# Fitting a nanobody to a fungal Tudor-domain protein

How do you grip a surface where acids, bases and amides lie right beside hydrophobic side chains? Covering the greasy parts can also strip water from polar groups, which then need new partners. That is our problem on the hypervirulence associated protein TUDOR domain-containing protein from Xylariales. Every structure and outcome here is a model's prediction, plausible but untested by experiment.

Our target: MPYQDSKVVFLPNSDRPTVRKYPDEPKFRPNDDVYIQSTGTTERRGPYVVLSVNNKRYTLGDANGQPIQNGQAFEEKDLVLKDPFE

Our starting nanobody: QVQLQESGGGLVQPGGSLRLSCAASGSIDSFDRMGWYRQAPGKQREPVAISRNDGTTDYAEPVKGRFTISRDNAQNKVYLQMNSLKPEDTAVYYCWLSQRFSGGDSWGQGTQVTVSS

A model of the two together, with the target as the first chain:
């Protein structure tokens, strides 16, 4: 499980101002909820749970924990954080 | 069926500290979230802090820098260290657990925190 490293710092949503420590630091963490929305589009799919993170590539799960799109990895630019408090 | 048991509430003066504890029993999935909500008289229940299964956290803005959530996965416990308490923190604090894939939400009965001079 590549995301088992507990040294990953969380990244804030719009209501949690925390500075990312490094540019290569992942924007999303396992157990975050995200939407799929490519830059420059209005289409939004989700939310989905982040199952794993590897090199800023994300495997997403449905409500049953099954990987969506046959486990295809998603890029950070195509994901938007859902507020964890909503 | 998961049951939650809170403790640690009480009366404290402004600027004081309290530590809340919550123990969870039963079967919990590997993508759970545990945390704390609070409800002041006449207000809606609001989130305070969330701790994910791997210990990563989110805090509501009014408590950032003053409250710290932590968890003990071996004992299925979550804690809320509340420092620099203010009268506006007065509320019933509820332990919360959410299981993503095998259940819904579980709530404790609540513990009263009163911050008053």
């Amino acid at each position: 499980m590549p995301y088992q490293d507990s040294k990953v710092v969380f990244l804030p949503n719009s209501d949690r101002p925390t500075v990312r420590k490094y540019p290569d630091e992942p924007k999303f963490r396992p157990n975050d909820d995200v939407y799929i929305q490519s830059t420059g589009t209005t289409e939004r799919r989700g939310p989905y749970v982040v199952l794993s993170v590897n090199n800023k590539r994300y495997t997403l799960g449905d409500a049953n924990g099954q990987p969506i799109q046959n486990g295809q990895a998603f890029e950070e630019k195509d994901l938007v954080l859902k507020d964890p408090f909503e | 069926q998961v049951q939650l048991q809170e403790s640690g509430g009480g009366l404290v003066q402004p600027g004081g500290s309290l530590r809340l504890s919550c123990a969870a029993s039963g079967s919990i999935d590997s993508f759970d979230r545990m945390g704390w909500y609070r409800q002041a008289p006449g207000k809606q229940r609001e989130p305070v802090a969330i701790s994910r299964n791997d210990g990563t956290t989110d805090y509501a803005e009014p408590v950032k820098g003053r409250f710290t959530i932590s968890r003990d996965n071996a004992q299925n416990k979550v804690y809320l260290q509340m420092n620099s308490l203010k009268p506006e923190d007065t509320a019933v604090y509820y332990c919360w657990l959410s299981q993503r894939f095998s259940g819904g939400d579980s709530w404790g009965q609540g513990t009263q925190v009163t911050v008053s001079s």

Numbering runs sequentially along each chain, not by an antibody scheme. Each mutant is made from, and compared with, the best design so far: the parent.

## 1. T57L

We begin in CDR2, where the binder's Thr57 only grazes the target's Arg16 and Arg29. With leucine, the mutant underperforms in silico and finds no reliable pose. Such faint contacts do not explain the loss.

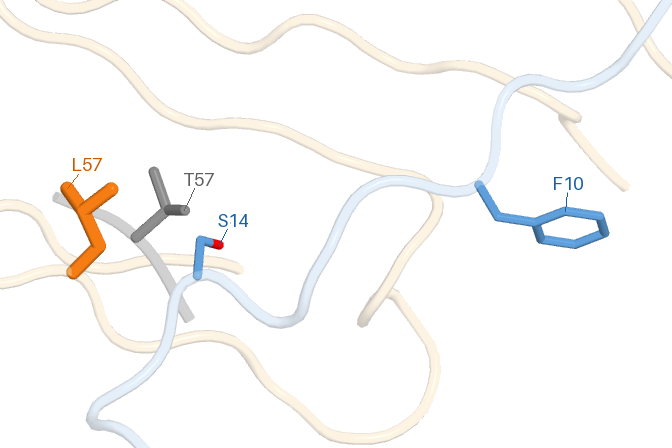
T57L near the target's Phe10 and Ser14, with the old side chain gray, the new one orange and target residues blue. Only one of the repeated predictions is pictured each time, with dashes for its possible hydrogen bonds; the text counts only contacts that most of the models share.

## 2. R100G

The binder's Arg100, in CDR3, hydrogen-bonds to the target's Asn31, salt-bridges its Asp33 and leans on its Val49. Glycine underperforms badly in silico. No convincing pose remains, probably because one side chain supplied all that chemistry.

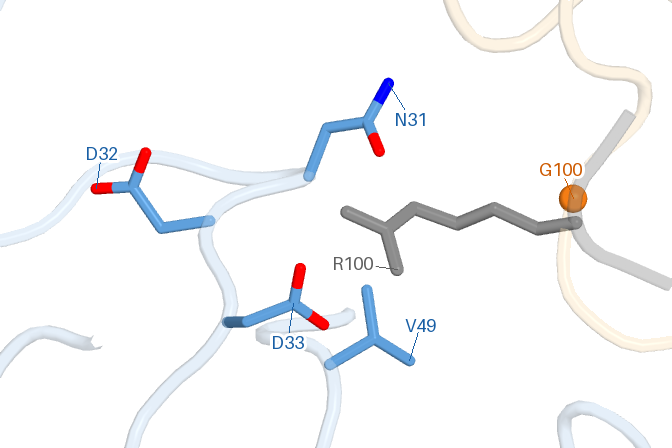
R100G, overlaid on the parent's pose, with the target's Asn31, Asp33 and Val49.

## 3. R33I/D54S/F101W

The binder's Arg33 in CDR1 brushes the target's Asn31 and Asp33, its Asp54 has no steady partner, and its Phe101 rests on the target's Val49, Asn64 and Gly65. This mutant outperforms in silico and becomes the parent.

Trp101 covers the same patch, while Ile33 and Ser54 make only glancing contacts. The pose shifts, and the binder's Arg52 leaves the like-charged target Arg29 and swaps its salt bridge from target Asp32 to Asp33. Less repulsion or a larger ring may help, but we cannot credit any single change.

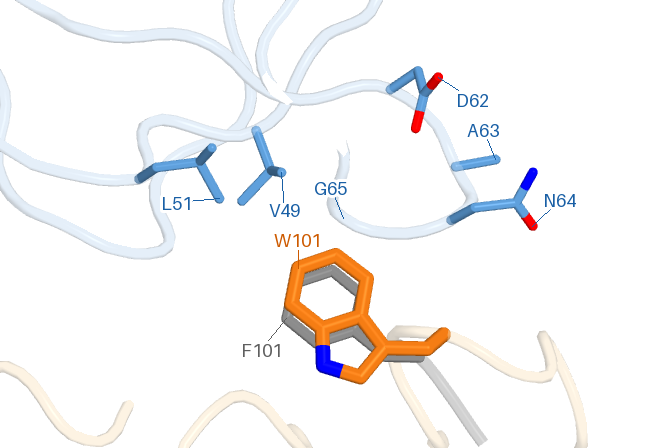
F101W beside the target's Val49, Asn64 and Gly65.

## 4. T56S

The binder's Thr56 now lies against the target's Arg16. Removing its methyl gives a mutant that underperforms in silico. Ser56 hydrogen-bonds to the target's Asp32, but the binder's Arg52 slips back to that residue from Asp33, and its Asn53 loses a hydrogen bond to target Asn31. Threonine may keep the loop in register.

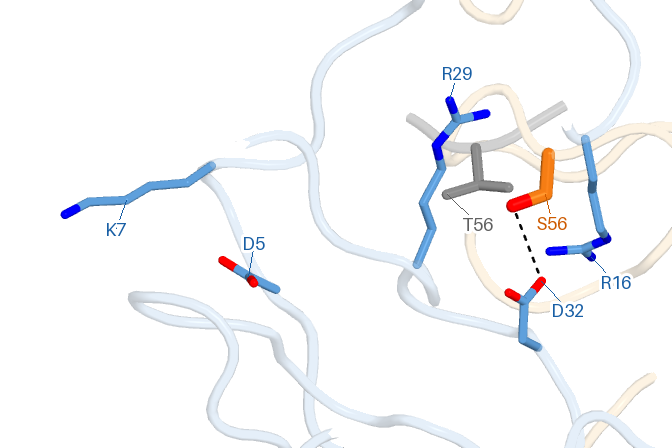
T56S among the target's Arg16, Arg29 and Asp32.

## 5. D32N

The binder's own Asp32, in CDR1, hardly reaches the target's Asn31. Its neutral counterpart underperforms in silico. Asn32 gains a backbone hydrogen bond to that residue, but the binder's Phe31 loses one, and CDR2 gives up packing on the target's Pro84 and Asp15. The trade appears unfavorable.

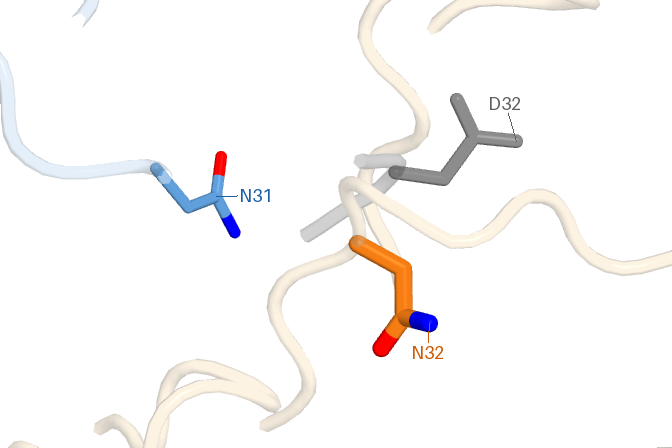
D32N next to the target's Asn31.

## 6. I33R/N53S/W101F

Here we restore two starting residues and shorten a third. The binder's Ile33 skims the target's Asn31, its Asn53 hydrogen-bonds there, and its Trp101 covers target Val49, Asn64 and Gly65. In silico, the mutant underperforms by a wide margin.

The pose moves, Ser53 finds no partner, and Phe101 stays on the patch. The binder's Arg33 takes the target's Asp33 while Arg52 loses it, so the arginines may compete, though the changes are not separated.

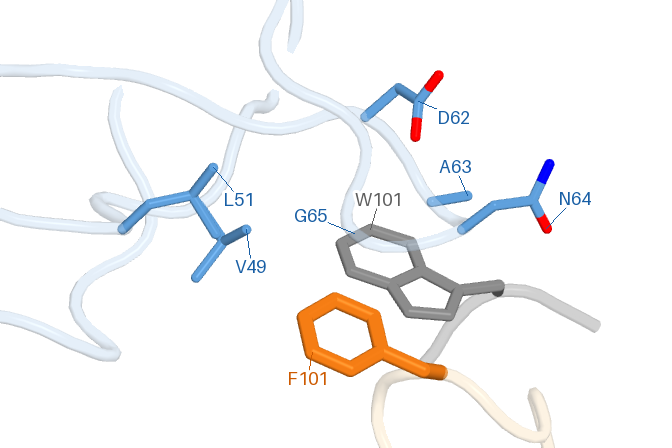
W101F at the target's Val49, Ala63, Asn64 and Gly65.

## 7. G55R

The binder's Gly55, in CDR2, has no lasting target contact. Arginine here underperforms sharply in silico. It reaches the target's Glu25 for a salt bridge but presses against the positive Arg29, and the pose shifts. Repulsion, or the loss of glycine's backbone freedom, could outweigh the bridge.

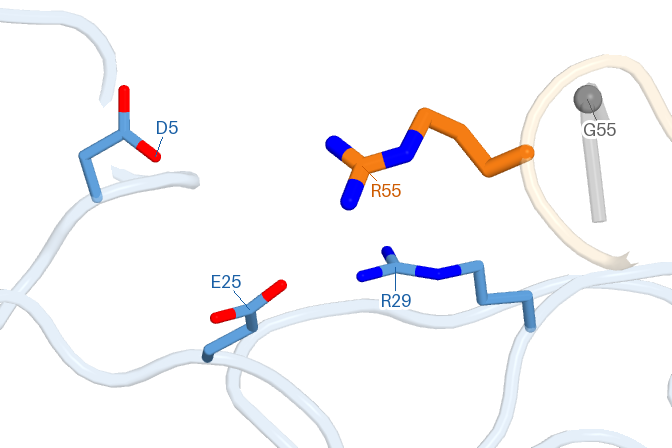
G55R with the target's Glu25 and Arg29.

## 8. T56D

Back to the binder's Thr56, against the target's Arg16, this time with an acid. The mutant heavily underperforms in silico. Asp56 packs on target Arg29 without forming a salt bridge, the pose shifts, and the binder's Arg52 again loses target Asp33. As with serine, the loop's register seems disturbed.

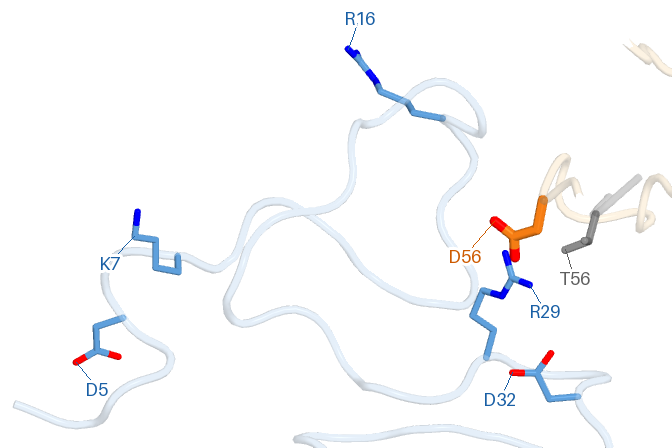
T56D near the target's Arg16, Arg29 and Asp32.

## 9. D58N

The binder's Asp58 salt-bridges the target's Arg16 and packs on its Pro84 and Phe85. The amide underperforms severely in silico. Asn58 still touches Pro84 and Phe85, but the bridge is gone and the pose shifts. Since the shapes are so similar, charge is probably what matters.

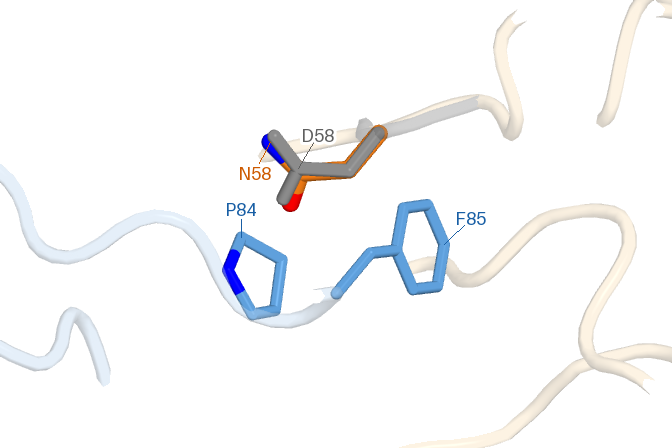
D58N by the target's Pro84 and Phe85, with the parent overlaid on the new pose.

## 10. I50L

The binder's Ile50, in CDR2, also sits on the target's Pro84 and Phe85. Leucine performs on a par in silico, and we keep the parent. The packing survives, although the binder's Asn53 loses its bond to target Asn31. Either hydrophobic isomer seems to fit.

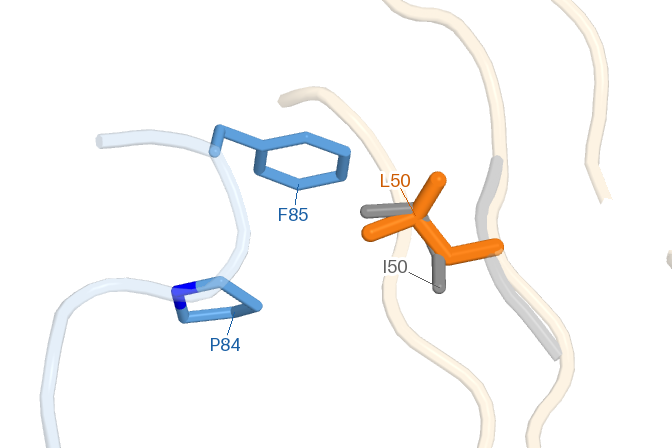
I50L against the target's Pro84 and Phe85, with the parent overlaid on the new pose.

## 11. R52G/Y59H/W101G

The binder's Arg52 engages the target's Asn31 and Asp33, its Tyr59 rests on target Asp15, and its Trp101 covers the Val49 patch. This combination drastically underperforms in silico, with no credible pose. Deleting two large contact side chains is a likely cause, but we cannot divide the blame.

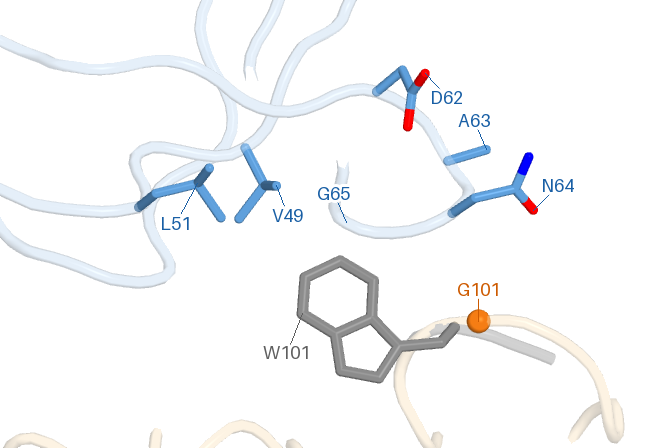
W101G, overlaid on the parent's pose, with the target's Val49, Asn64 and Gly65.

## 12. S54I/T56S/Y59F

Within CDR2, Ser54 grazes the target's Arg29 and Pro30, Thr56 meets its Arg16, and Tyr59 its Asp15. Together the changes underperform in silico. The latter two contacts persist, and Ile54's backbone and Ser56 add hydrogen bonds to target Asn31 and Arg29, respectively. Yet the binder's Arg52 bridge and Asn53 hydrogen bond vanish, as with T56S alone, which may account for the result.

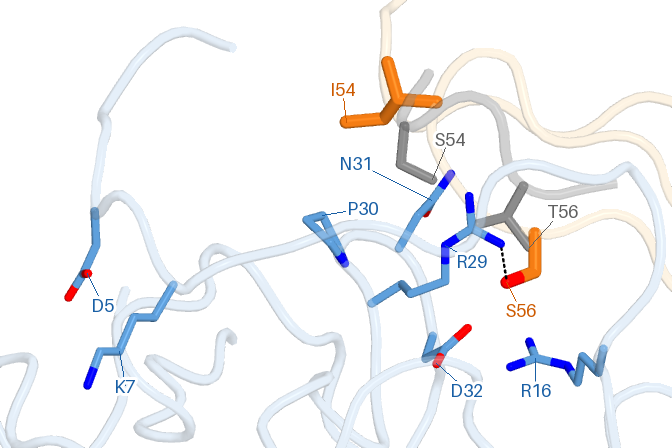
T56S and S54I near the target's Arg16, Arg29, Pro30 and Asn31.

## 13. G55T/D58S/Y59V

The binder's Gly55 is free of steady contacts, while its Asp58 pairs with the target's Arg16 and its Tyr59 lies on target Asp15. In silico, this mutant greatly underperforms, and its placement is uncertain. Losing the acid fits what D58N showed, though the other changes may contribute.

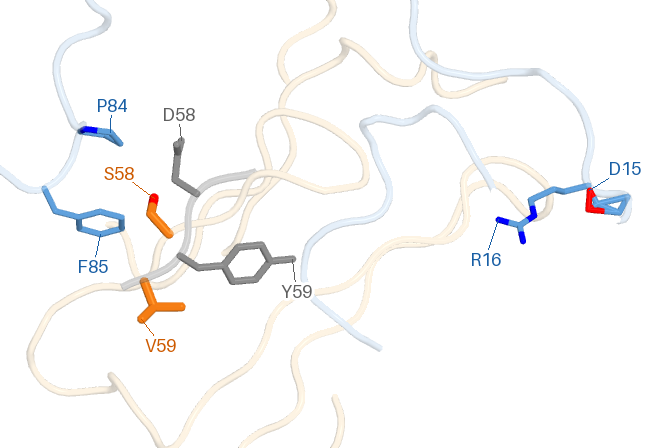
D58S and Y59V with the target's Asp15, Arg16, Pro84 and Phe85.

## 14. T56Y/Y59M/W101I

Next we replace the binder's Thr56, Tyr59 and Trp101, which touch the target's Arg16, Asp15 and Val49 patch, respectively. The result underperforms markedly in silico.

In a shifted pose, Tyr56 spreads over target Ser14, Arg29 and Pro30, and Met59 adds a backbone bond to target Asp15. But Ile101 scarcely reaches target Ala63 and Asn64, and the binder's Arg52 loses its bridge. The new contacts apparently cannot compensate.

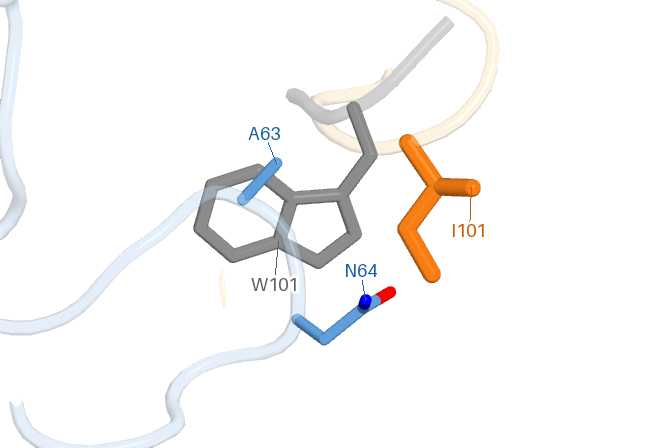
W101I near the target's Ala63 and Asn64, with the parent overlaid on the new pose.

## 15. S54D/R100V/W101F

The binder's Ser54 lightly touches the target's Arg29 and Pro30, its Arg100 holds target Asn31 and Asp33, and its Trp101 covers the Val49 patch. The mutant underperforms steeply in silico and has no dependable pose. The starting design accommodated both Asp54 and Phe101, so suspicion falls on Val100, which cannot make arginine's polar contacts.

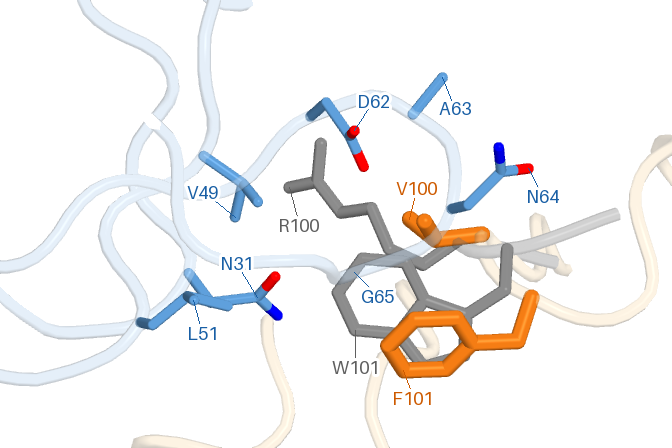
W101F and R100V, overlaid on the parent's pose, with the target's Asn31, Val49, Asn64 and Gly65.

## 16. D58E/Y59R/R100K

Two changes preserve charge, at the binder's Asp58 and Arg100, partners of the target's Arg16 and Asp33. The third replaces Tyr59, on target Asp15. We see the mutant underperform badly in silico, without a trustworthy pose. Reach and hydrogen-bond geometry may matter alongside charge, but Arg59 could also be responsible.

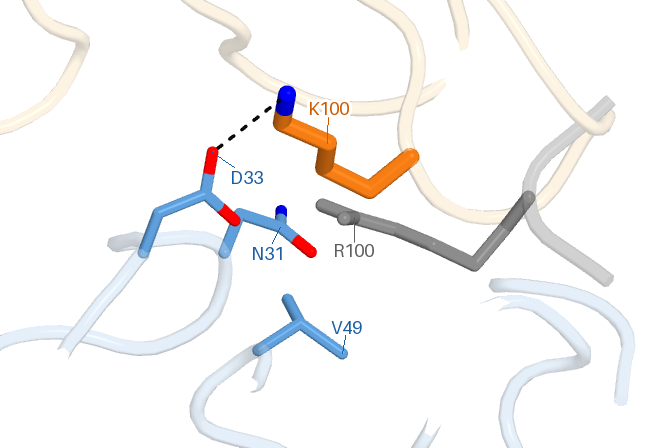
R100K with the target's Asn31, Asp33 and Val49.

## 17. F31W

In CDR1, Phe31 packs on the target's Asn31, Val49 and Leu51, and makes a backbone hydrogen bond to that asparagine. Tryptophan outperforms in silico, and this mutant becomes the parent. Trp31 keeps those contacts and extends to the target's Tyr3 and Val8. The larger ring likely buries more hydrophobic surface without disturbing the polar network.

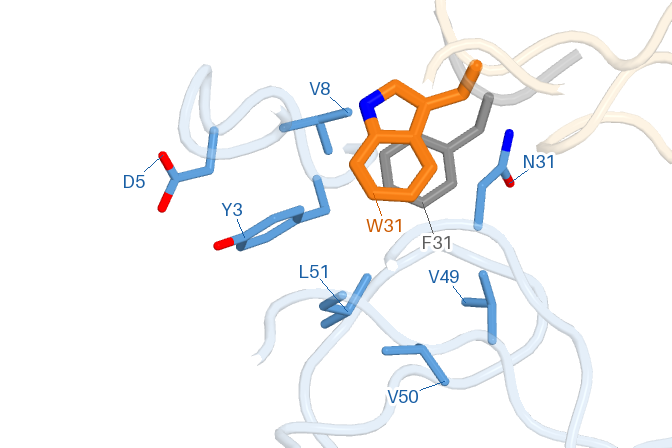
F31W among the target's Tyr3, Val8, Asn31, Val49 and Leu51, with the previous parent overlaid on the new pose.

## 18. N53I/Y59V/R100F

The binder's Asn53 and Arg100 both hydrogen-bond to the target's Asn31, with Asn53 now also touching target Phe10, while Tyr59 rests on target Asp15. Making all three nonpolar yields a mutant that underperforms by far in silico. No pose is well defined, plausibly because the target's Asn31 and Asp33 lose polar partners.

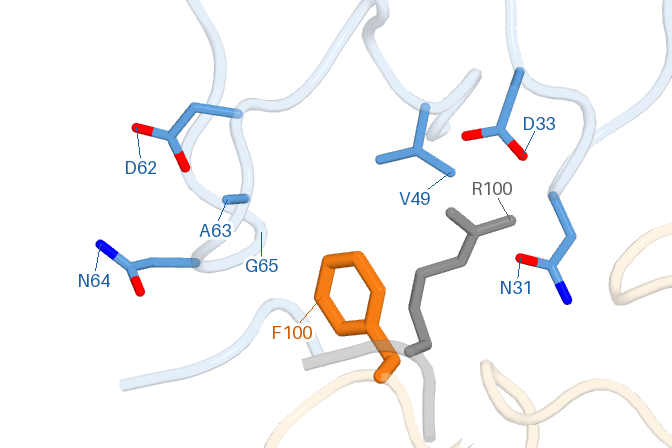
R100F, overlaid on the parent's pose, with the target's Asn31, Asp33 and Val49.

## What this target wants

The best design carries F31W/R33I/D54S/F101W. It far outperforms the start in silico, and its predicted interface is moderately confident.

Its sequence: QVQLQESGGGLVQPGGSLRLSCAASGSIDSWDIMGWYRQAPGKQREPVAISRNSGTTDYAEPVKGRFTISRDNAQNKVYLQMNSLKPEDTAVYYCWLSQRWSGGDSWGQGTQVTVSS

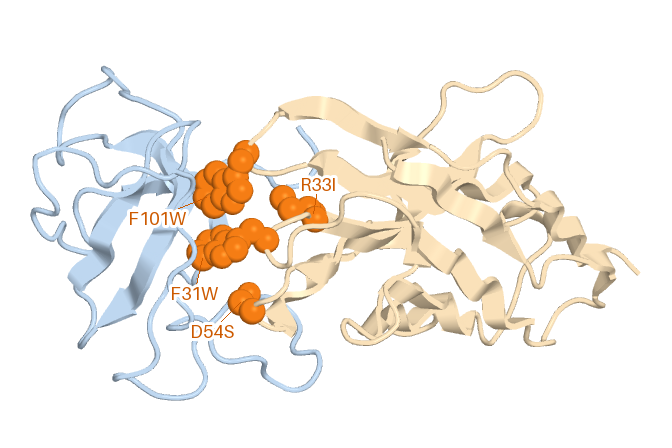
The final complex, with the target pale blue, the binder pale orange and side chains that differ from the start as orange spheres.

The predictions favor large aromatics around a polar center. The binder's Trp31 and Trp101 flank the target's Val49 and reach its Tyr3, although only Trp31's benefit was isolated. At the center, the binder's Arg52 and Arg100 pair with target Asp33 and, with Asn53, hydrogen-bond to target Asn31. Every mutant lacking Arg100 loses its pose.

Along CDR2, the models favor aspartate at 58 for the target's Arg16, and isoleucine or leucine at 50 for its Pro84 and Phe85. They also favor keeping Gly55, Thr56 and Thr57. In the final model, this stretch hydrogen-bonds along the target's loop from Ser14 to Arg16, which may explain its sensitivity.

The predictions argue against neutralizing the binder's Asp58 or Asp32, placing a positive charge beside the target's Arg29, or buying a new contact at the cost of the network around the target's Asn31 and Asp33.